User: Which surface of the target does this binder cover?

Expert: It lies across several strands and neighbouring loops of a PqqD family protein from Herbiconiux, a surface that mixes hydrophobic and charged side chains. The binder is an 84-residue minibinder. All structures and binding outcomes here are predicted, and none is measured.

User: These are the sequences.

Target: MTSYRIGPDVAWHRSDDDVAERIAVLDLAEIGAVPFVLEGSAAAIWIAVDEHGSDGADGVLTAVAERFGLEAAEVRDDVRAFLAELVERRLIESSAGPL

Starting binder: GKKIRRRAVVSEIDGDYFVALRITIDGKADVPLAAWKKKGETIDFVVDPDNGSSKASKSNSRKVRVRVDLDTAEDGDVDVDVDI

In silico complex, binder last:
């Protein structure tokens, strides 16, 4: 089972204005990095990693689907693709068991 | 509070600023902090030194107020006022 967590050197903050939720994310370990800004479903995925990443992709998926009132199948491919992008950008870490 | 200087990353996003830095609290290094701000505003963080920037779950956990005052959208040293 693959689990996820936010990278230990990643600074992030969610906008708490009444406007649509935005989250800015920055890997402080990378010199010259610029913030990655998340909105909408991307922001929801980020929050789901923070809160449910230890339950793996299924935990994240369930949390995102519930947040938008959708079925998991409706968002599965987008959620999985975005988790892979966050890992590639080194903003979240995945932990896979041995083969 | 205690006044220190720290290196901050500052980015302008649609007229707002995103400010990120690390501080050491009680000998625990590398606590990452981030906040959005309007130009000219002072940033106040409330942090749990054990968990970093993402969680503020307990009212009685050790919370540290970190105030950052900056005038520009450029990376650089900023004044930080740490108050427990």
């Amino acid at each position: 089972m693959t689990s996820y967590r936010i990278g230990p050197d990643v600074a992030w903050h969610r906008s708490d204005d009444d406007v649509a939720e935005r989250i800015a994310v920055l890997d402080l370990a990378e010199i010259g990095a610029v913030p990655f800004v998340l909105e909408g479903s991307a922001a929801a995925i980020w929050i789901a990693v923070d809160e449910h990443g230890s339950d793996g992709a299924d935990g994240v998926l369930t949390a995102v689907a519930e947040r938008f009132g959708l079925e998991a199948a409706e968002v599965r491919d987008d959620v999985r693709a975005f988790l892979a992008e966050l890992v590639e950008r080194r903003l979240i870490e995945s932990s896979a068991g041995p083969l | 509070g205690k006044k220190i200087r720290r290196r901050a990353v500052v980015s302008e996003i649609d007229g707002d600023y995103f400010v990120a830095l690390r501080i050491t609290i009680d000998g625990k290094a590398d606590v990452p902090l981030a906040a959005w701000k309007k130009k000219g505003e002072t940033i106040d963080f409330v942090v749990d030194p054990d968990n970093g920037s993402s969680k503020a779950s307990k009212s009685n956990s050790r919370k540290v107020r970190v105030r950052v005052d900056l005038d520009t959208a450029e990376d650089g040293d900023v004044d930080v006022d740490v108050d427990i």

How do they meet?

Expert: Mainly through three binder strands. On the first, Val9, Ser11 and Ile13 cover the target's Leu26, Pro35 and Val37. On the second, Phe18 rests on the target's Ala24, Leu26 and Pro35. On the third, Pro32, Ala34 and Trp36 follow the target from Val10 to Ser15. The binder's Asp14 and Asp16 form salt bridges with the target's Arg22. Each variant changes the binder and is compared with the reference, the best design so far.

User: My colleague thinks leucine 33 to valine with alanine 34 to phenylalanine weakens binding. Is that true?

Expert: Yes, it is predicted to bind far more poorly. In the third strand, Leu33 only grazes the target's Ala11, while Ala34 fits against Ala11 and Trp12. The variant has no reliable docked position. A phenyl ring may be too bulky there, though either change could be responsible.

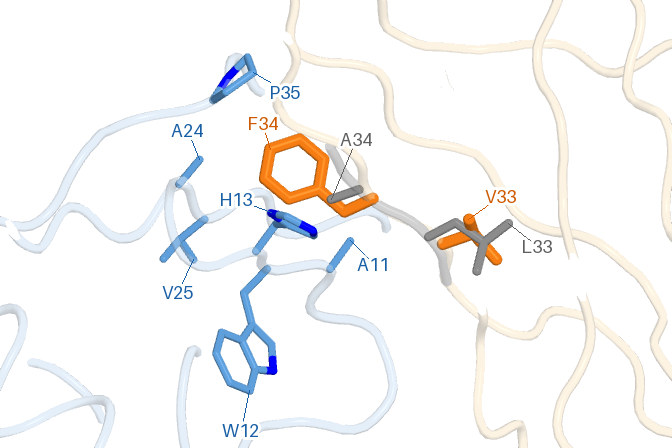
Leucine 33 to valine and alanine 34 to phenylalanine near target Ala11 and Trp12, with old side chains gray, new ones orange and target residues blue. Here and below, any dashes link polar atoms that lie close in one sampled model; the text counts only contacts that most of the models share.

User: Does isoleucine 13 to methionine with leucine 21 to tryptophan keep, gain or lose binding?

Expert: It is likely to lose binding. Ile13 covers the target's Pro35 and Val37, and Leu21, in the second strand, brushes its Leu28. No convincing complex forms. Flexible methionine may fit less snugly, or tryptophan may crowd its neighbours.

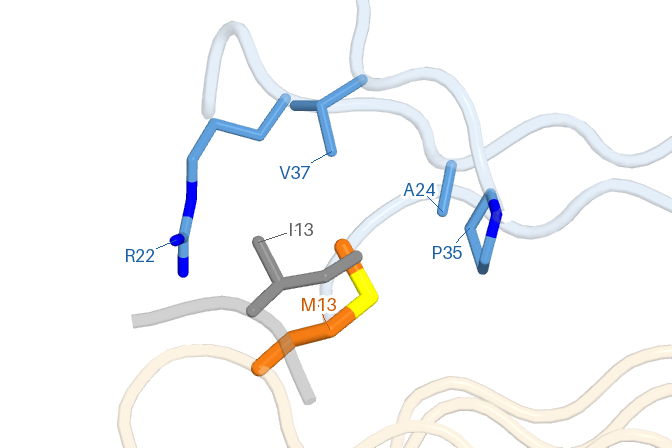
Isoleucine 13 to methionine near target Pro35 and Val37.

User: Is valine 9 to arginine with serine 53 to arginine likely to be harmful?

Expert: No, likely beneficial, and this becomes the reference. Arg9 keeps valine's contact with the target's Leu26 and adds a hydrogen bond to the backbone of its Ala33, as suits a long carbon chain with a polar tip. In a binder loop, Ser53 has no lasting contact, whereas Arg53 skims the target's Ile6, Gly7 and Pro8. Either change could supply the gain.

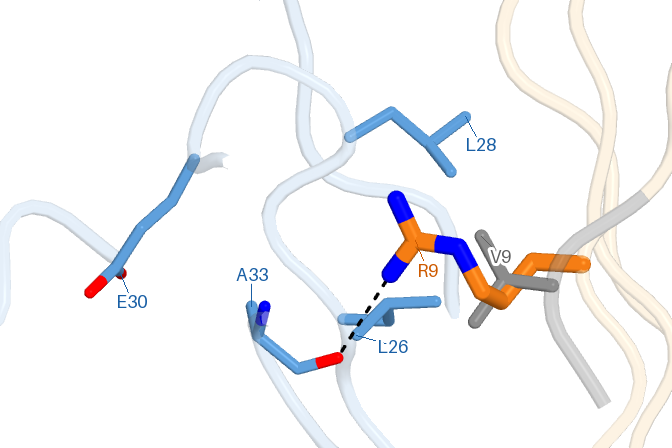
Valine 9 to arginine near target Leu26 and Ala33.

User: If arginine 22 to methionine and alanine 35 to glutamine are the only differences, does binding stay the same?

Expert: No, it is predicted to increase, and both are carried forward. The binder's Arg22, in the second strand, gives up a salt bridge to the target's Asp9 and a hydrogen bond to the Leu28 backbone. Met22 still lies against Leu28, now joined by the binder's Ala20. Gln35 rests on the target's His13, which alanine hardly reaches. Closer packing may outweigh the lost polar bonds, but the credit cannot be divided.

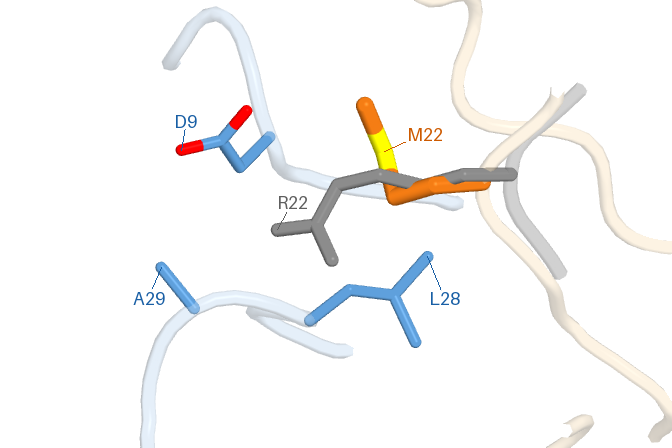
Arginine 22 to methionine near target Asp9 and Leu28.

User: Does alanine 34 to leucine bind more tightly or more loosely?

Expert: More loosely, in the prediction. Leu34 reaches beyond the target's Ala11 and Trp12 to Ala24 and Val25, and the binder's Gln35 gains a hydrogen bond to His13. But the binder's Arg9, Ile13 and Asp14 let go of the target's Leu26, Val37 and Arg22, respectively. The extra bulk seems to lever the first strand away.

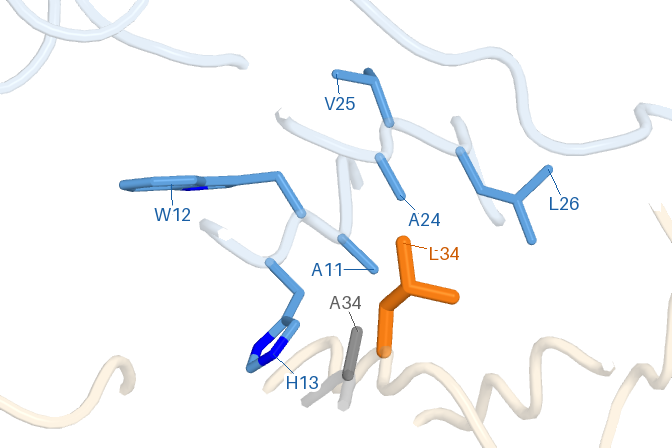
Alanine 34 to leucine among target Ala11, Trp12, Ala24 and Val25.

User: Is my colleague right that methionine 22 to glutamine binds more poorly?

Expert: Yes, according to the prediction. Gln22 keeps the contact with the target's Leu28 and adds a hydrogen bond to its Asp9, yet fares worse. A nonpolar side chain appears to matter more beside that leucine than an exposed hydrogen bond, for which water competes.

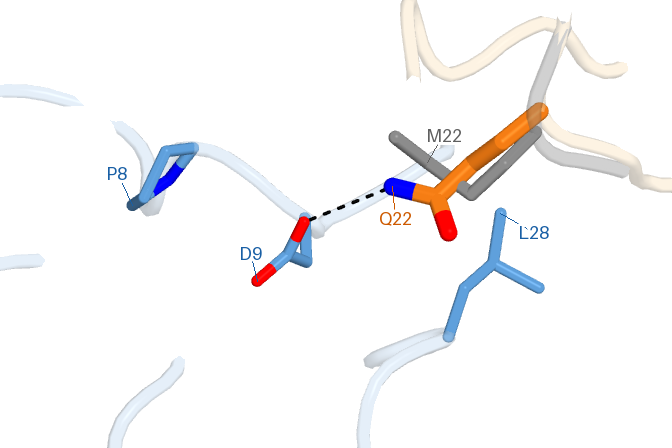
Methionine 22 to glutamine near target Asp9 and Leu28.

User: What is expected of leucine 33 to alanine with glycine 40 to glutamate?

Expert: A large predicted loss of binding. Leu33 hardly meets the target's Ala11, and Gly40, in a loop, makes no regular contact, yet the variant finds no dependable placement. The contacts do not explain this; either residue might support the binder's own fold.

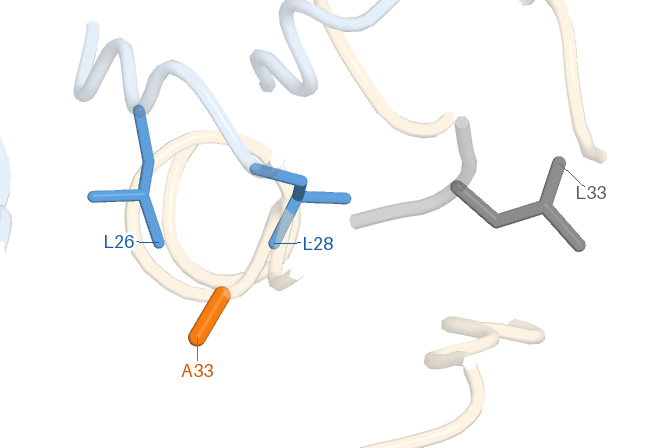
Leucine 33 to alanine, overlaid on the earlier design's pose, near target Leu26 and Leu28.

User: Is valine 31 to alanine with leucine 33 to alanine harmful?

Expert: Yes, likely very harmful. Position 31 stays clear of the target and position 33 still grazes its Ala11, but the binder's Gln35 loses the target's His13. Trimming two hydrophobic side chains may loosen the third strand and disturb the interface indirectly.

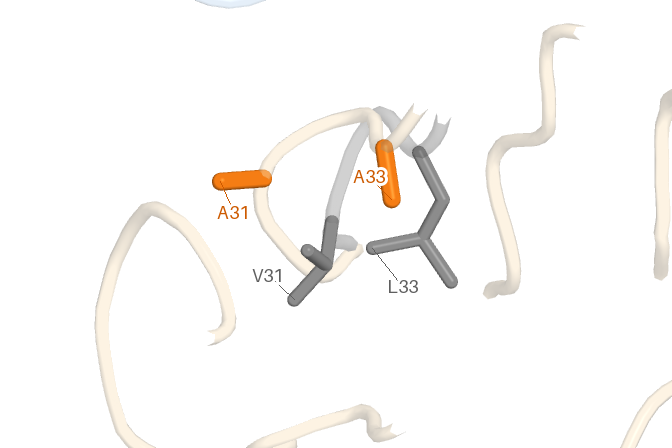
Valine 31 to alanine and leucine 33 to alanine, with no target residue close enough to draw.

User: Does binding stay the same with alanine 20 to proline and leucine 21 to phenylalanine?

Expert: No, it is predicted to fall sharply. Ala20 sits against the target's Leu28, which Leu21 only brushes, and the variant does not dock convincingly. Proline lacks the backbone NH used in strand pairing, so it may distort the second strand, though phenylalanine could also contribute.

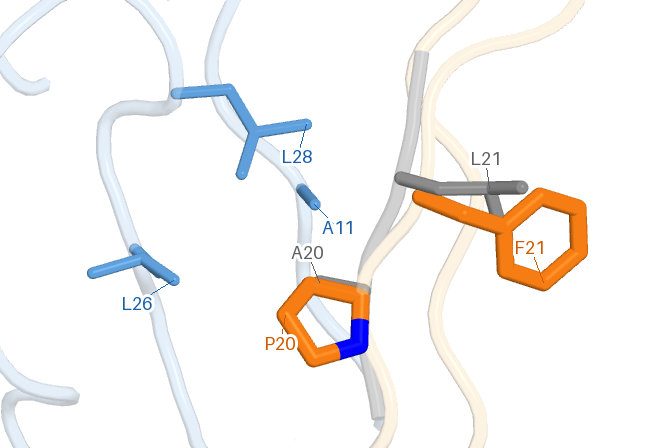
Alanine 20 to proline and leucine 21 to phenylalanine near target Leu26 and Leu28.

User: Is binding tighter or looser with leucine 21 to phenylalanine and proline 32 to leucine?

Expert: Far looser, as modelled. Pro32 nestles against the target's Asp9, Val10 and Ala11, and the variant has no trustworthy bound arrangement. Leucine may fit that spot badly, but Phe21 appears in both this variant and the previous one, so it is also suspect.

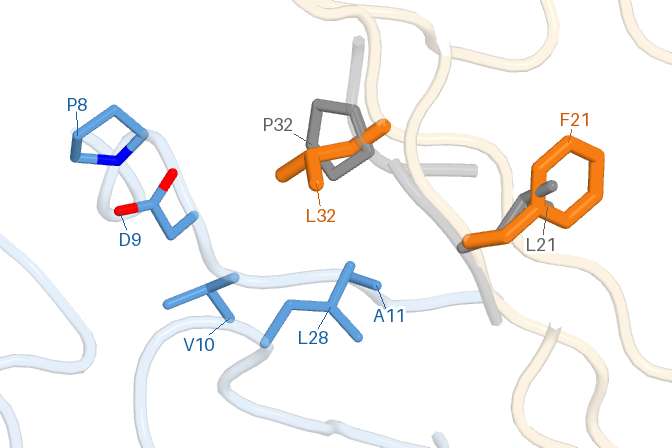
Leucine 21 to phenylalanine and proline 32 to leucine near target Asp9, Val10, Ala11 and Leu28.

User: My colleague expects weaker binding from phenylalanine 18 to tryptophan with glutamine 35 to leucine. Do you agree?

Expert: Yes, it is predicted to be weaker. Trp18 keeps the target's Ala24, Leu26 and Pro35 but trades Trp12 for Val25, while Leu35 still touches His13. The binder's Ala20 loses the target's Leu28, and Trp36 loses its backbone hydrogen bond to His13. The larger ring may shift the strands, though it is not tested alone.

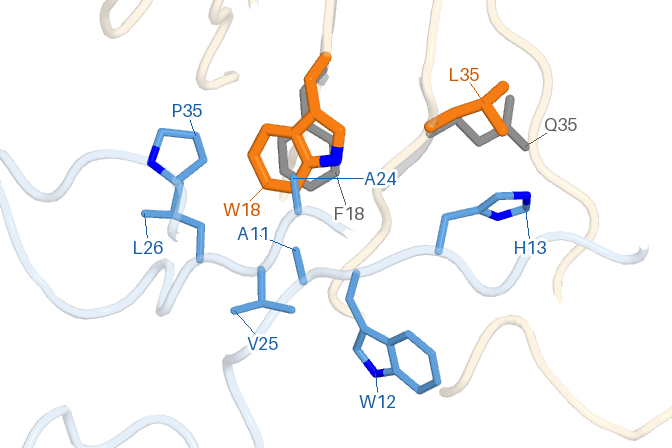
Phenylalanine 18 to tryptophan and glutamine 35 to leucine near target Trp12, His13, Ala24 and Leu26.

User: Does leucine 21 to asparagine with methionine 22 to glutamate keep, gain or lose binding?

Expert: It is likely to lose a great deal. Both original side chains are hydrophobic and lie by the target's Leu28, Met22 more closely. No credible complex emerges. Glutamate may be repelled by the target's Asp9, and asparagine is poorly suited to a strand.

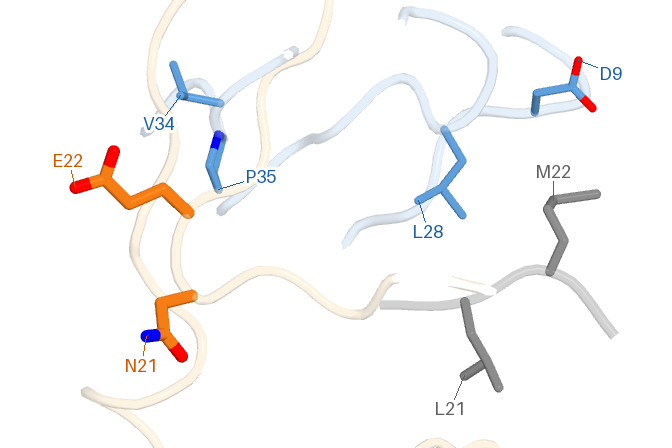
Leucine 21 to asparagine and methionine 22 to glutamate, overlaid on the earlier design's pose, near target Asp9 and Leu28.

User: Does arginine 9 to proline with methionine 22 to glutamate harm binding?

Expert: Yes, severely, in the prediction. Arg9 holds the target's Leu26 and Ala33 backbone, and Met22 its Leu28; the variant settles nowhere reliably. Proline could break the first strand, and glutamate again puts a charge beside a hydrophobic patch.

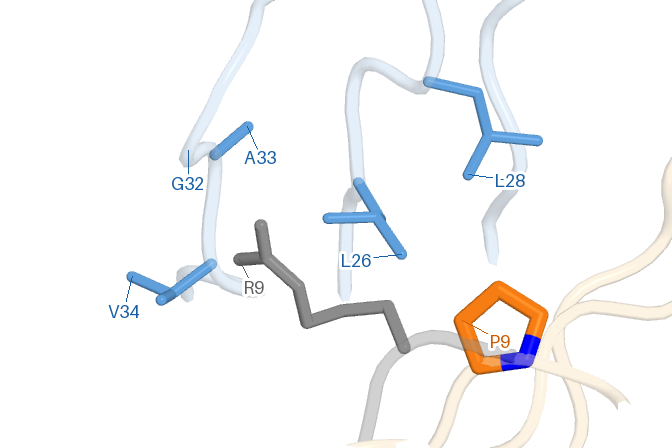
Arginine 9 to proline near target Leu26 and Ala33.

User: If isoleucine 13 to glutamate is the only difference, is binding unchanged?

Expert: No, predicted binding drops steeply. Ile13 covers the target's Pro35 and Val37, and with glutamate there is no dependable docking. Burying a carboxylate against those nonpolar side chains is probably too costly.

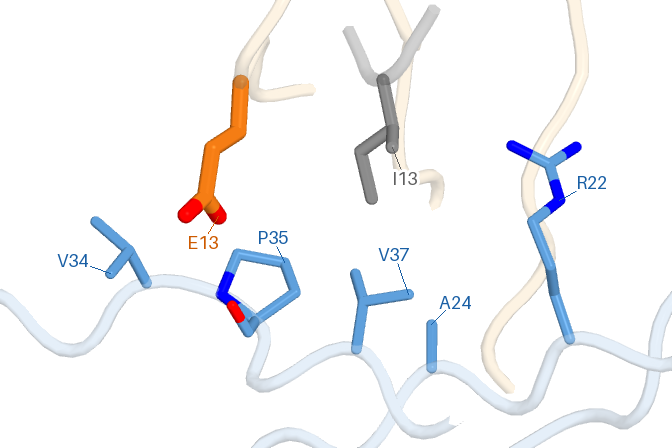
Isoleucine 13 to glutamate, overlaid on the earlier design's pose, near target Pro35 and Val37.

User: Does serine 61 to alanine tighten or loosen binding?

Expert: It is predicted to tighten it, and this becomes the reference. Neither residue makes lasting target contact from this loop, although the binder's Trp36 now also reaches the target's Arg14. The effect is presumably indirect, and the contacts do not reveal how it arises.

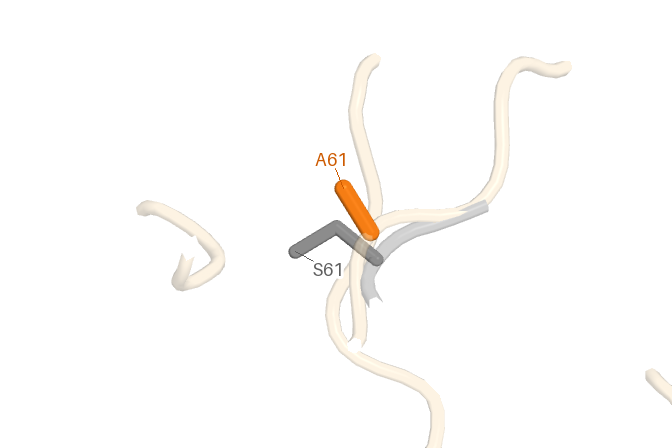
Serine 61 to alanine, with no target residue close enough to draw.

User: Does alanine 20 to glycine bind more poorly, as my colleague believes?

Expert: Yes, far more poorly in the prediction. The methyl of Ala20 presses on the target's Leu28, which glycine scarcely reaches. Losing it probably leaves a gap and makes the second strand more flexible.

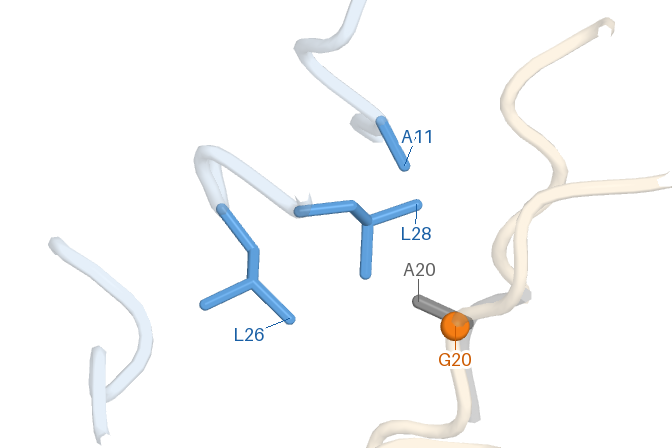
Alanine 20 to glycine near target Ala11, Leu26 and Leu28.

User: What is the outlook for leucine 33 to valine with tryptophan 36 to phenylalanine?

Expert: It is likely to lose binding. Val33 grazes the target's Ala11 as leucine does. Phe36 keeps the backbone hydrogen bond to the target's His13 and the packing on His13, Arg14, Ser15, Arg22 and Ala24. Lacking tryptophan's ring NH, however, it loses a second bond to the His13 backbone. That may explain the decline, though valine could share the blame.

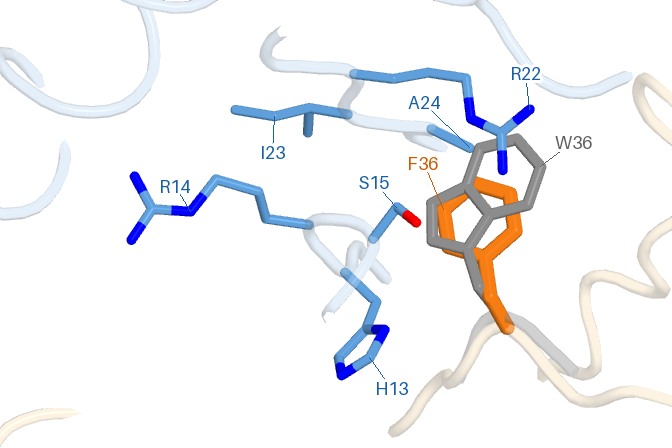
Tryptophan 36 to phenylalanine among target His13, Arg14, Ser15, Arg22 and Ala24.

User: Is proline 32 to alanine with glutamine 35 to leucine detrimental?

Expert: Yes, likely very much so. Ala32 keeps the target's Asp9 and Ala11 but loses Val10, while Leu35 stays on His13. The binder's Trp36 loses both hydrogen bonds to His13, and Asp16 its salt bridge to the target's Arg22. Both variants with Leu35 lose the Trp36 backbone bond, hinting that glutamine helps align this strand.

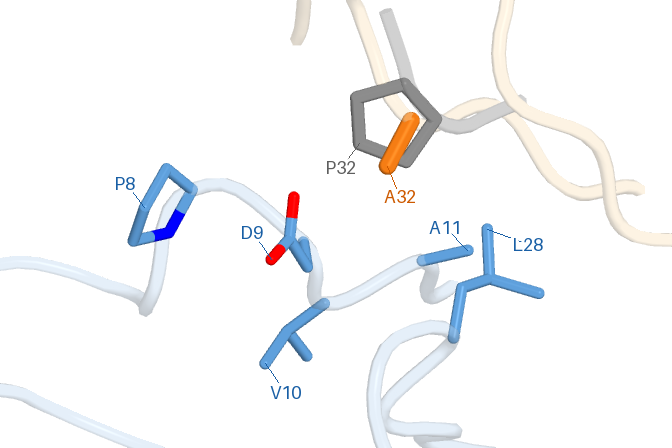
Proline 32 to alanine near target Asp9, Val10 and Ala11.

User: With arginine 9 to glutamate and proline 32 to alanine, does binding hold steady?

Expert: No, a large decrease is predicted. Arg9 lies on the target's Leu26 and Pro32 on its Asp9, Val10 and Ala11, and the variant has no convincing placement. Glutamate may be unwelcome near the target's acidic Asp27 and Glu30, and alanine lacks proline's rigidity.

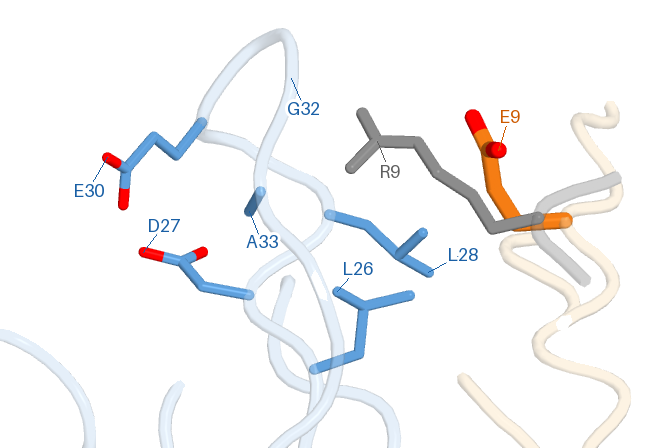
Arginine 9 to glutamate near target Leu26, Asp27 and Glu30.

User: Which design is best overall?

Expert: The one carrying valine 9 to arginine, arginine 22 to methionine, alanine 35 to glutamine, serine 53 to arginine and serine 61 to alanine. It is predicted to bind far better than the start, with a confidently modelled interface.

Final binder: GKKIRRRARVSEIDGDYFVALMITIDGKADVPLAQWKKKGETIDFVVDPDNGRSKASKSNARKVRVRVDLDTAEDGDVDVDVDI

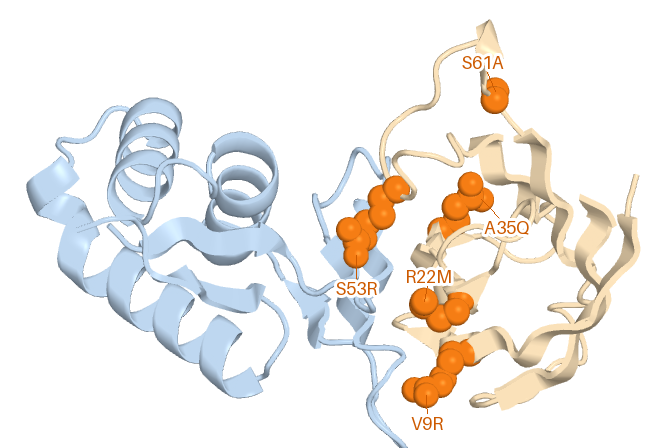
The whole final complex, with the target pale blue, the binder pale orange and side chains that differ from the start as orange spheres.

User: What does this target want from a binder?

Expert: The predictions favor nonpolar cover for the target's Ala24, Leu26, Leu28, Pro35 and Val37, supplied by the binder's Ile13, Phe18, Ala20, Met22 and the stem of Arg9. Along the target's Asp9 to Ser15, they favor rigid Pro32, small Ala34, Gln35, and Trp36 with its two hydrogen bonds to His13. The binder's Asp14 and Asp16 pair with the target's Arg22, and in the final model Arg53 lies on the target's Trp12 and hydrogen-bonds to the backbone of Gly7 and Pro8.

Single changes argue against a negative charge at binder position 13, glycine at 20, a polar side chain at 22 and bulk at 34. Paired changes suggest, less firmly, keeping Leu21 and Leu33 despite their slight contact, and avoiding new prolines in the strands. Added contacts are not favored when they displace existing ones.